# Designing a minibinder against a chorismate mutase domain

The starting design is a 92-residue minibinder that lays its first and fourth helices against the target, a chorismate mutase domain-containing protein.

Starting binder: SKLEELLYRYAKEFEPEVEESVDKDDIEKFLKDLRKALKKIGAPAKVMQYLKKFEAALKKILADKSLSEDEKKDELKEEFLDFVFDVLKSEQ

Target: MSTTHAAPTHTETTAPGRTDGGETDGARGRIDALDEQIIALVRERMTVSAAVQSARIAAGGRRVNLSREMEILARYRDDLGKPGTALAMTLLELCRGRV

Predicted structure:
Amino acid sequence: MSTTHAAPTHTETTAPGRTDGGETDGARGRIDALDEQIIALVRERMTVSAAVQSARIAAGGRRVNLSREMEILARYRDDLGKPGTALAMTLLELCRGRV
Amino acid sequence: SKLEELLYRYAKEFEPEVEESVDKDDIEKFLKDLRKALKKIGAPAKVMQYLKKFEAALKKILADKSLSEDEKKDELKEEFLDFVFDVLKSEQ
């Protein structure tokens, strides 16, 4: 009766009561790590954007760069499709503080 | 989409025009051309409502004596971006 021991039990590790979820749990762990990285990059983008805008305003420059905003929208649309456009709009709103 | 491509094209035209000078007649001509282009591609009624809001906002900025020319340039461009976001969100 070797069939029930084989693949499923090799990868279960940390949570009590798990019997056959190691590969799914590993994939979920990887996704959670990616989400943490994405959130961290978004927060960094917000910080950098605020610093750039503050420096531009302090130097008497213009607050709005329409061409740059449109380029960012196009880049996300080109790489990720229509949902990428929605993602870019959210990122730009976060970076402008308009949420 | 044709609507997205049109918005990107008109943004490329709008920014340098506004940056050269804040001119009411030039901006009114731009708005007329934009309205015609949107009608030509059959833009939905909701998009045409956003356009009307955008046109009204630009006219208010142009008439605002409390804003410097540089401040007007920023406000005009911000309104265009708001219009773009309204339209793109309505397509989601």

The binder's Tyr8, Leu81 and Phe85 help cover a nonpolar strip formed by target Leu66, Met70, Leu73 and Met89. Binder Glu15 hydrogen-bonds to the target backbone, and other acidic residues pair with target Arg62, Arg63 and Arg77.

All structures and binding effects here are computed predictions, not laboratory measurements. Each variant is made from, and compared with, the best design so far, called the template.

## Variant 1

What is the expected affinity change for E5D, Y8F and K77Q? An increase, and this variant becomes the template.

Binder Asp5 gains a salt bridge to target Arg77, while Phe8 extends the ring's contacts from target Met70 and Ala74 to Leu73 and Arg77. K77Q gives up a backbone hydrogen bond but removes a positive charge beside target Arg62, plausibly easing repulsion. Any of these could contribute.

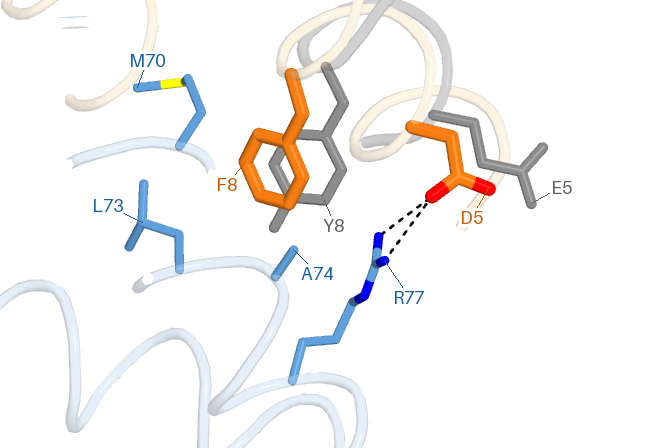
Y8F and E5D beside target Met70, Leu73, Ala74 and Arg77, with old side chains gray, new ones orange and target residues blue. Dashes in these pictures mark polar contacts in a single prediction; the text follows the consensus of the predictions, so the two can differ.

## Variant 2

Are F8Y, E17Q and K89R predicted to harm or help the complex? To harm it, so the template stays.

Binder Tyr8 loses touch with target Leu73 and Arg77, and binder Lys12 leaves target Ser67 and Met70. K89R preserves its contacts, and position 17 has no steady ones. Looser packing along helix 1 may be the cost.

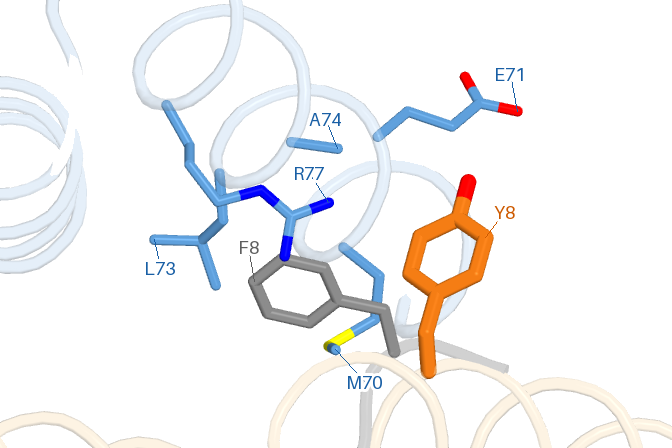
F8Y near target Met70, Leu73, Ala74 and Arg77.

## Variant 3

What is the modelled effect of E4A, E15I and F85I on binding? Strongly negative.

E4A removes a salt bridge to target Arg77. Binder Ile15 cannot make glutamate's hydrogen bonds to target Leu66 and Ser67, and the smaller Ile85 keeps target Met89 but loses Leu92 and Glu93. Polar and nonpolar contacts vanish together, so the blame cannot be apportioned.

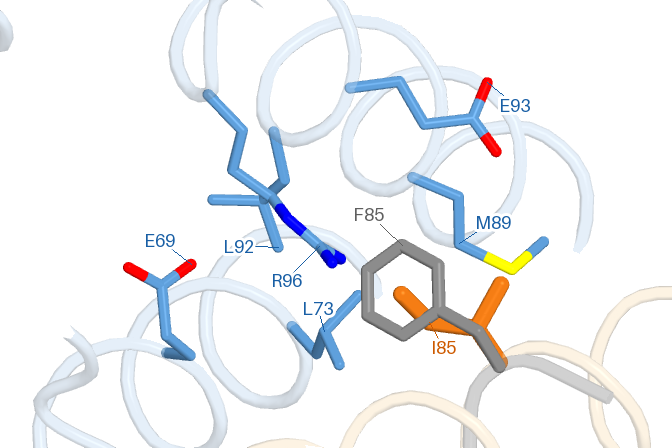
F85I among target Leu73, Met89, Leu92 and Glu93.

## Variant 4

What affinity change is expected from D5E, F8Y and Y10R? None to speak of, and the template stands.

Binder Glu5 drops the salt bridge to target Arg77, while Tyr8 still covers target Met70, Leu73 and Ala74. Position 10 stays off the interface. Since reversing the earlier helix 1 mutations costs so little, K77Q may have mattered most in variant 1.

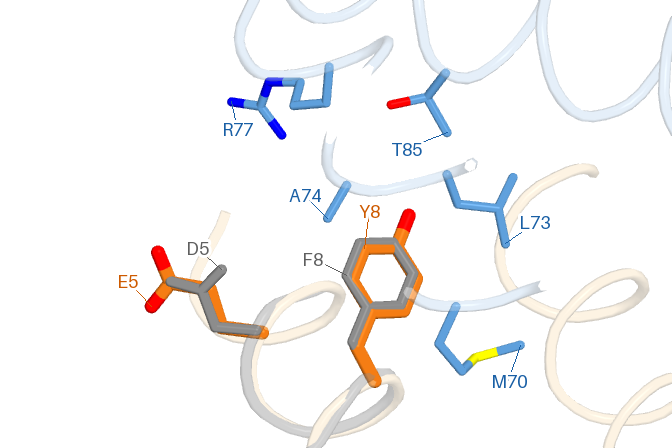
F8Y and D5E near target Met70, Leu73 and Arg77.

## Variant 5

Are P16K, E78V and F80M harmful or helpful to predicted binding? Helpful, and all three enter the template.

Binder Val78 trades a salt bridge with target Arg63 for packing against it, and still touches target Val64. Met80 meets target Leu66 as phenylalanine did, while Lys16 makes no steady contact. Binder Gln77 and Phe85 now reach target Leu66 and Leu73 respectively, suggesting that helix 4 sits more snugly.

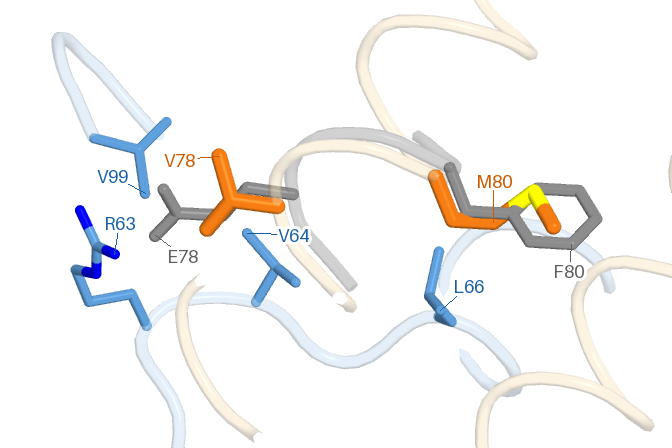
E78V and F80M with target Arg63, Val64 and Leu66.

## Variant 6

What do A11R, K12M and D70Q do to computed binding? The effect is sharply negative.

No reliable pose emerges, so the new contacts are unknown. In the template, binder Ala11 and Lys12 lie against target Met70, and binder Asp70 pairs with target Arg62. Crowding at position 11 and the loss of that charge pair are possible causes.

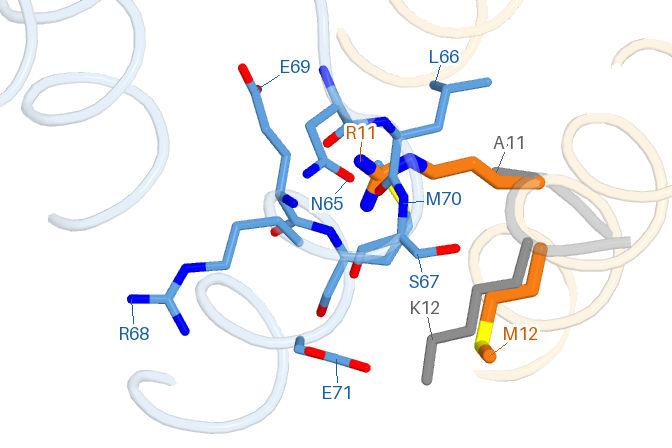
A11R and K12M, laid onto the template's pose, near target Leu66, Ser67 and Met70.

## Variant 7

How is affinity expected to change with A11L, E15D and L81I? It falls steeply.

Binder Asp15, a carbon shorter than glutamate, loses the hydrogen bonds to target Leu66 and Ser67, which suggests that reach matters as well as charge. Ile81 branches closer to the backbone than leucine and misses target Glu69 and Arg96. Leu11, despite its size, only grazes the target.

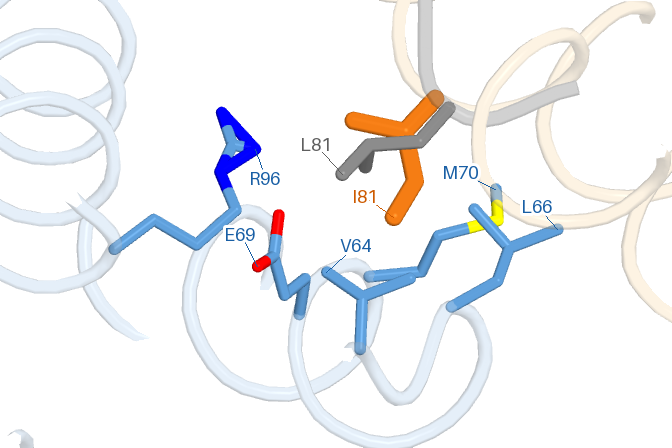
L81I among target Val64, Leu66, Glu69 and Arg96.

## Variant 8

Do E19W, D74W and Q77F harm or help the modelled complex? They harm it greatly.

The rings all touch the target, but the salt bridges from binder positions 19 and 70 to target Arg62 disappear, as do Asp74's salt bridge and backbone hydrogen bond to target Arg63. Aromatic bulk seems a poor substitute for acids beside this positively charged loop.

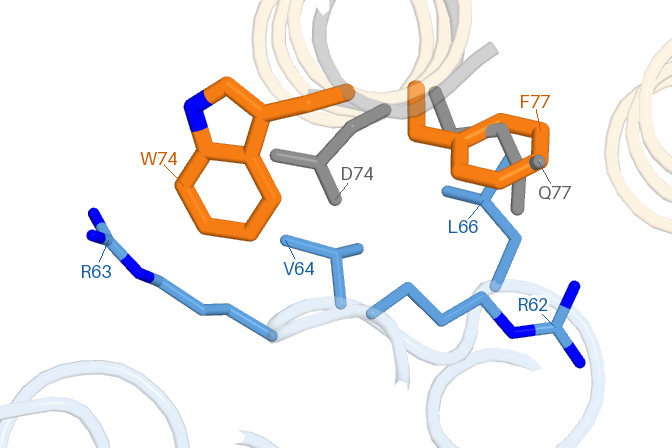
D74W and Q77F beside target Arg62, Arg63, Val64 and Leu66.

## Variant 9

What is the predicted effect of M80W, L81E and F85I on binding? Very negative.

Binder Glu81 loses target Leu66 and brings a negative charge close to target Glu69, where repulsion is likely. Ile85 scarcely reaches the patch around target Met89 that phenylalanine covered. Trp80 keeps the existing contact with target Leu66.

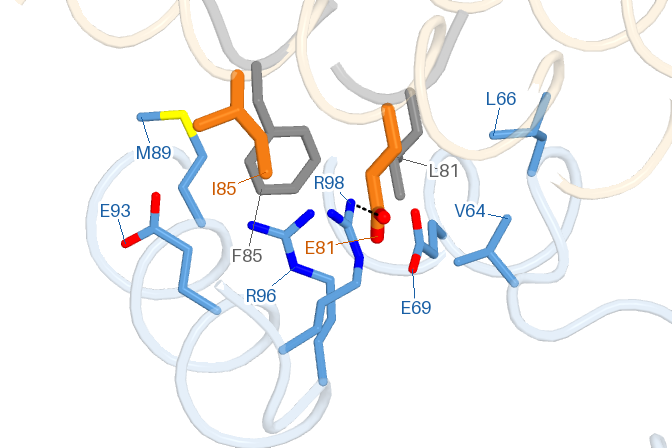
L81E and F85I with target Leu66, Glu69, Met89 and Glu93.

## Variant 10

What is the expected affinity change for E4L, D74S and E75K? A large decrease.

Each mutation removes an acid that paired with a target arginine: Glu4 with Arg77, and Asp74 and Glu75 with Arg63. Binder Ser74 finds a hydrogen bond to target Arg62, apparently too little to compensate.

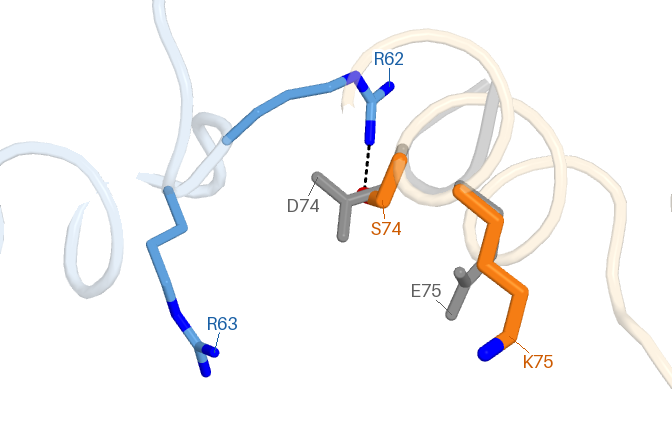
D74S and E75K beside target Arg62 and Arg63.

## Variant 11

Are S1G, E4K and L81K predicted to be harmful or helpful? Very harmful.

Binder Lys81 gains a salt bridge to target Glu69, yet leaves target Leu66 and sits near the like charge of Arg96. E4K breaks the salt bridge to target Arg77, while S1G loses only a glancing contact. A new charge pair need not repay what is lost around it.

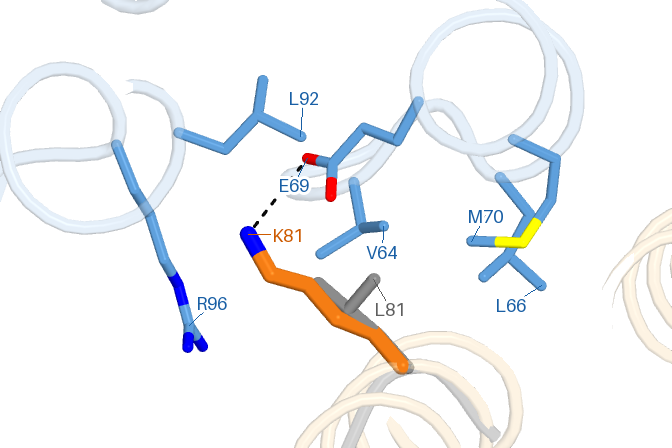
L81K among target Val64, Leu66, Glu69 and Arg96.

## Variant 12

What is the computed effect of F8Y, Q77L and E91M on binding? Neutral.

Each new side chain keeps its predecessor's partners, with binder Leu77 resting against target Arg62 and Leu66. Position 91 bonds to target Lys82 through backbone, which may explain its tolerance. The template is unchanged.

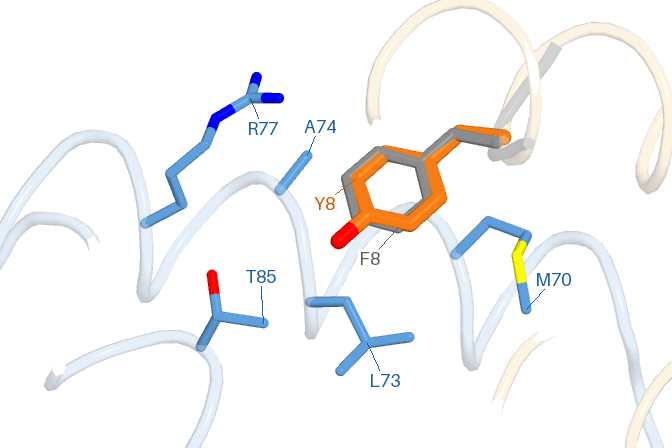
F8Y beside target Met70, Leu73 and Ala74.

## Variant 13

What affinity change is expected from F8Y, E17Q and K89R on the present template? Hardly any, so they are not kept.

Binder Tyr8 retains target Met70, Leu73 and Ala74, and Arg89 leaves target Met89 but still pairs with Glu93. These same mutations hurt in variant 2. Here binder Lys12 holds its contacts, so the surrounding design may decide their cost.

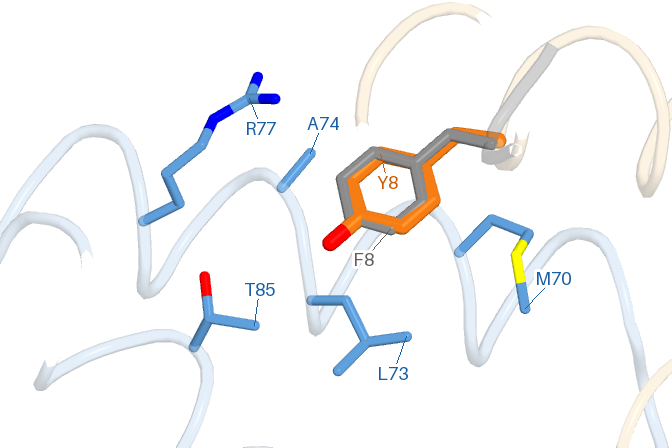
F8Y with target Met70, Leu73, Ala74 and Thr85.

## Variant 14

Do F8Y, V78E and M80F harm or help predicted binding? They harm it.

Binder Glu78 regains its salt bridge to target Arg63, Tyr8 adds target Arg77, and Phe80 still meets target Leu66. However, the contacts that binder Gln77 and Phe85 gained in variant 5 are lost, consistent with a poorer fit of helix 4.

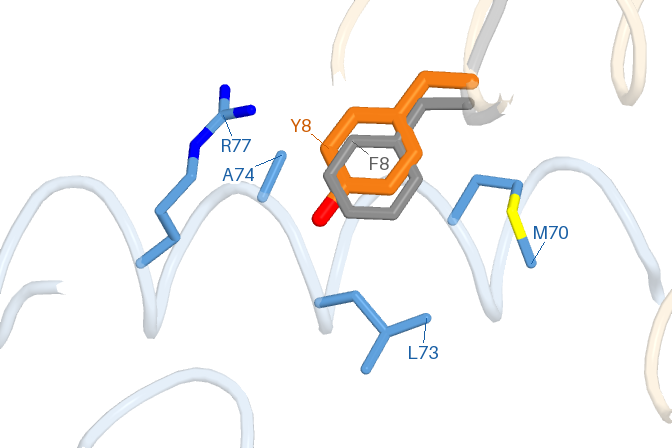
F8Y facing target Met70, Leu73, Ala74 and Arg77.

## Variant 15

What is the modelled effect of F8T, D74N and F85L on binding? Strongly negative.

Binder Thr8 reaches only target Met70, and Leu85 only target Met89, so both lose Leu73. Asn74 keeps the hydrogen bond to the backbone of target Arg63 but cannot form the salt bridge. Thinner coverage of the nonpolar strip probably compounds the lost charge.

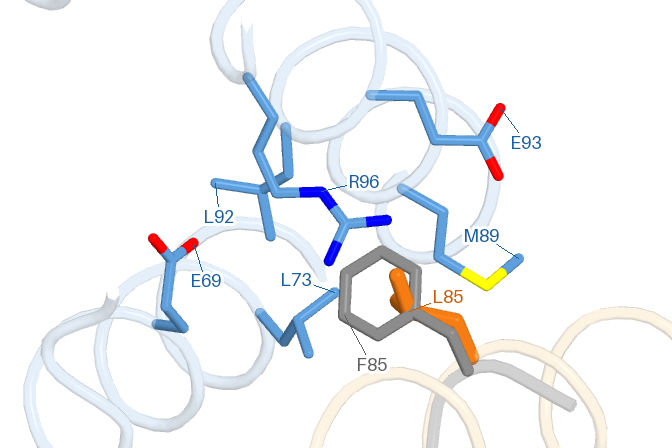
F85L among target Leu73, Met89, Leu92 and Glu93.

## Variant 16

How is affinity expected to respond to E4L, K12H and D74N? It decreases.

Binder Leu4 and Asn74 still touch target Arg77 and Arg63 respectively, but without salt bridges. His12 hydrogen-bonds to target Ser67 and gives up Met70. The arginines seem to favor opposite charge over mere contact, though K12H may share the blame.

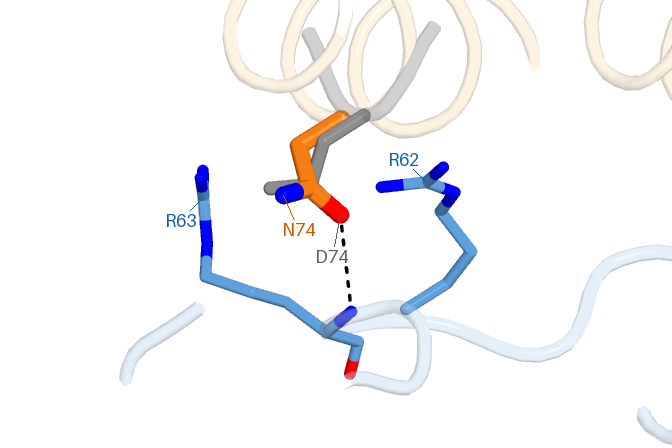
D74N beside target Arg62 and Arg63.

## Variant 17

Are E20A, Q77N and V78E harmful or helpful to the computed complex? Neither, and the template remains.

Binder Asn77 keeps target Leu66 but loses Arg62, Glu78 pairs with target Arg63, and position 20 lies off the interface. As V78E is tolerated here and F8Y in variants 12 and 13, M80F becomes the likeliest culprit in variant 14, though it is not tested alone.

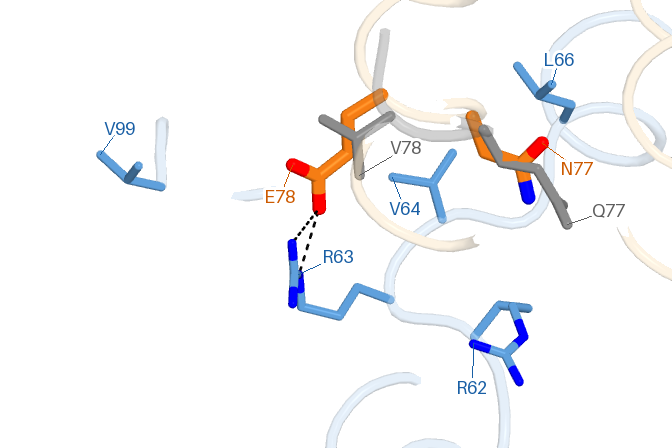
V78E and Q77N with target Arg62, Arg63, Val64 and Leu66.

## Variant 18

What effect are E15H, L81H and K89F predicted to have on binding? A strongly negative one.

Binder His15 touches target Leu66 and Ser67 without glutamate's hydrogen bonds, and Phe89 cannot pair with target Glu93. His81 gains hydrogen bonds to target Glu69 and Arg96 but loses Leu66. The new bonds apparently fall short of covering these losses.

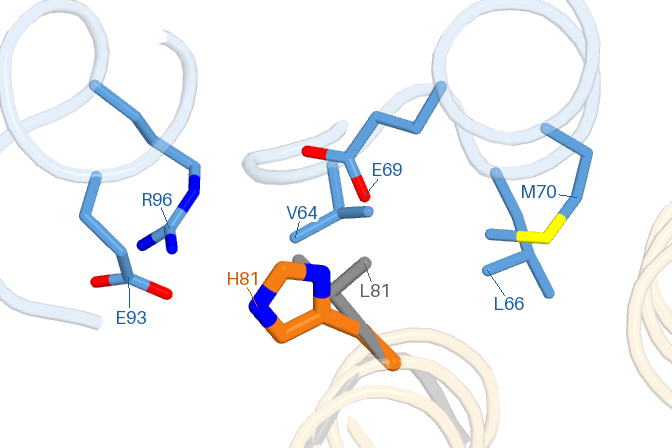
L81H among target Val64, Leu66, Glu69 and Arg96.

## Variant 19

What is the expected affinity change for K12Q, L81K and F85T? A decrease.

Binder Gln12 preserves lysine's contacts. Lys81 again leaves target Leu66 and lies near the positive Arg96, while the small Thr85 only brushes target Met89. The contacts do not explain why the penalty is milder than in other variants that alter positions 81 or 85.

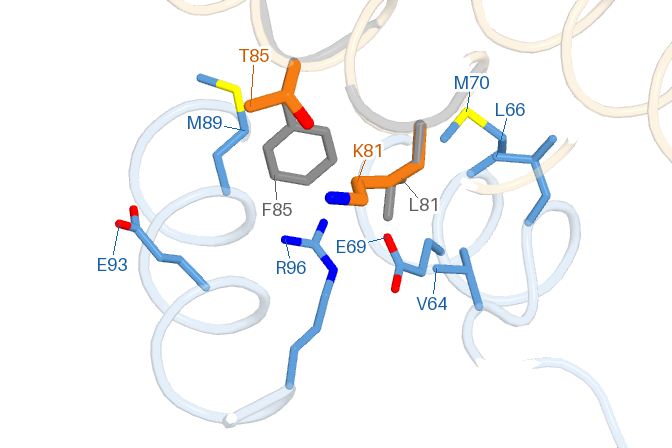
L81K and F85T with target Val64, Leu66, Met89 and Arg96.

## What this target wants from a binder

The best design is variant 5, which carries E5D, Y8F, P16K, K77Q, E78V and F80M and is predicted to bind far better than the start.

Final binder: SKLEDLLFRYAKEFEKEVEESVDKDDIEKFLKDLRKALKKIGAPAKVMQYLKKFEAALKKILADKSLSEDEKKDELQVEMLDFVFDVLKSEQ

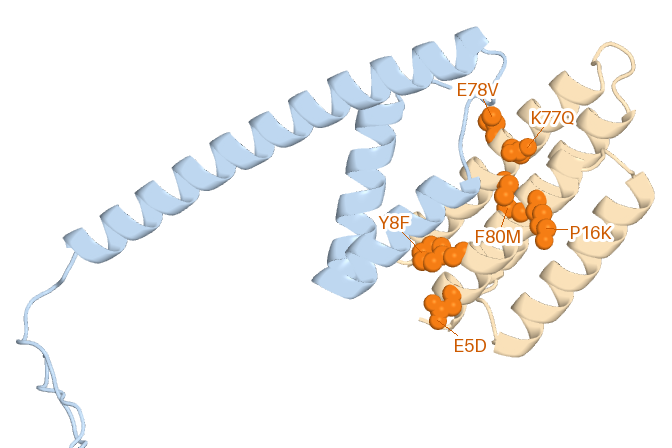
The final complex, with the target pale blue, the binder pale orange and side chains that differ from the start as orange spheres.

Because the mutations come in groups, preferences at single positions are inferences. The predictions favor a nonpolar center, with binder Leu81 against target Val64 and Leu66, Phe85 across target Leu73, Met89 and Leu92, and an aromatic ring at position 8 over target Met70. Tyrosine often serves there as well as phenylalanine. Methionine appears to suit position 80.

Around that center they favor acids: binder Glu15 for the backbone of target Leu66 and Ser67, Glu4 for target Arg77, Glu19 and Asp70 for target Arg62, and Asp74 and Glu75 for target Arg63. Binder position 77 seems best uncharged and moderate in size, while 78 accepts valine or glutamate.

The predictions disfavor charged or polar residues at binder position 81, and even isoleucine there appears only in a losing variant. They also argue against smaller side chains at 85, bulk at 11, replacing Glu15, and stripping away the acids at 4, 19, 70, 74 and 75 that face the target's arginines.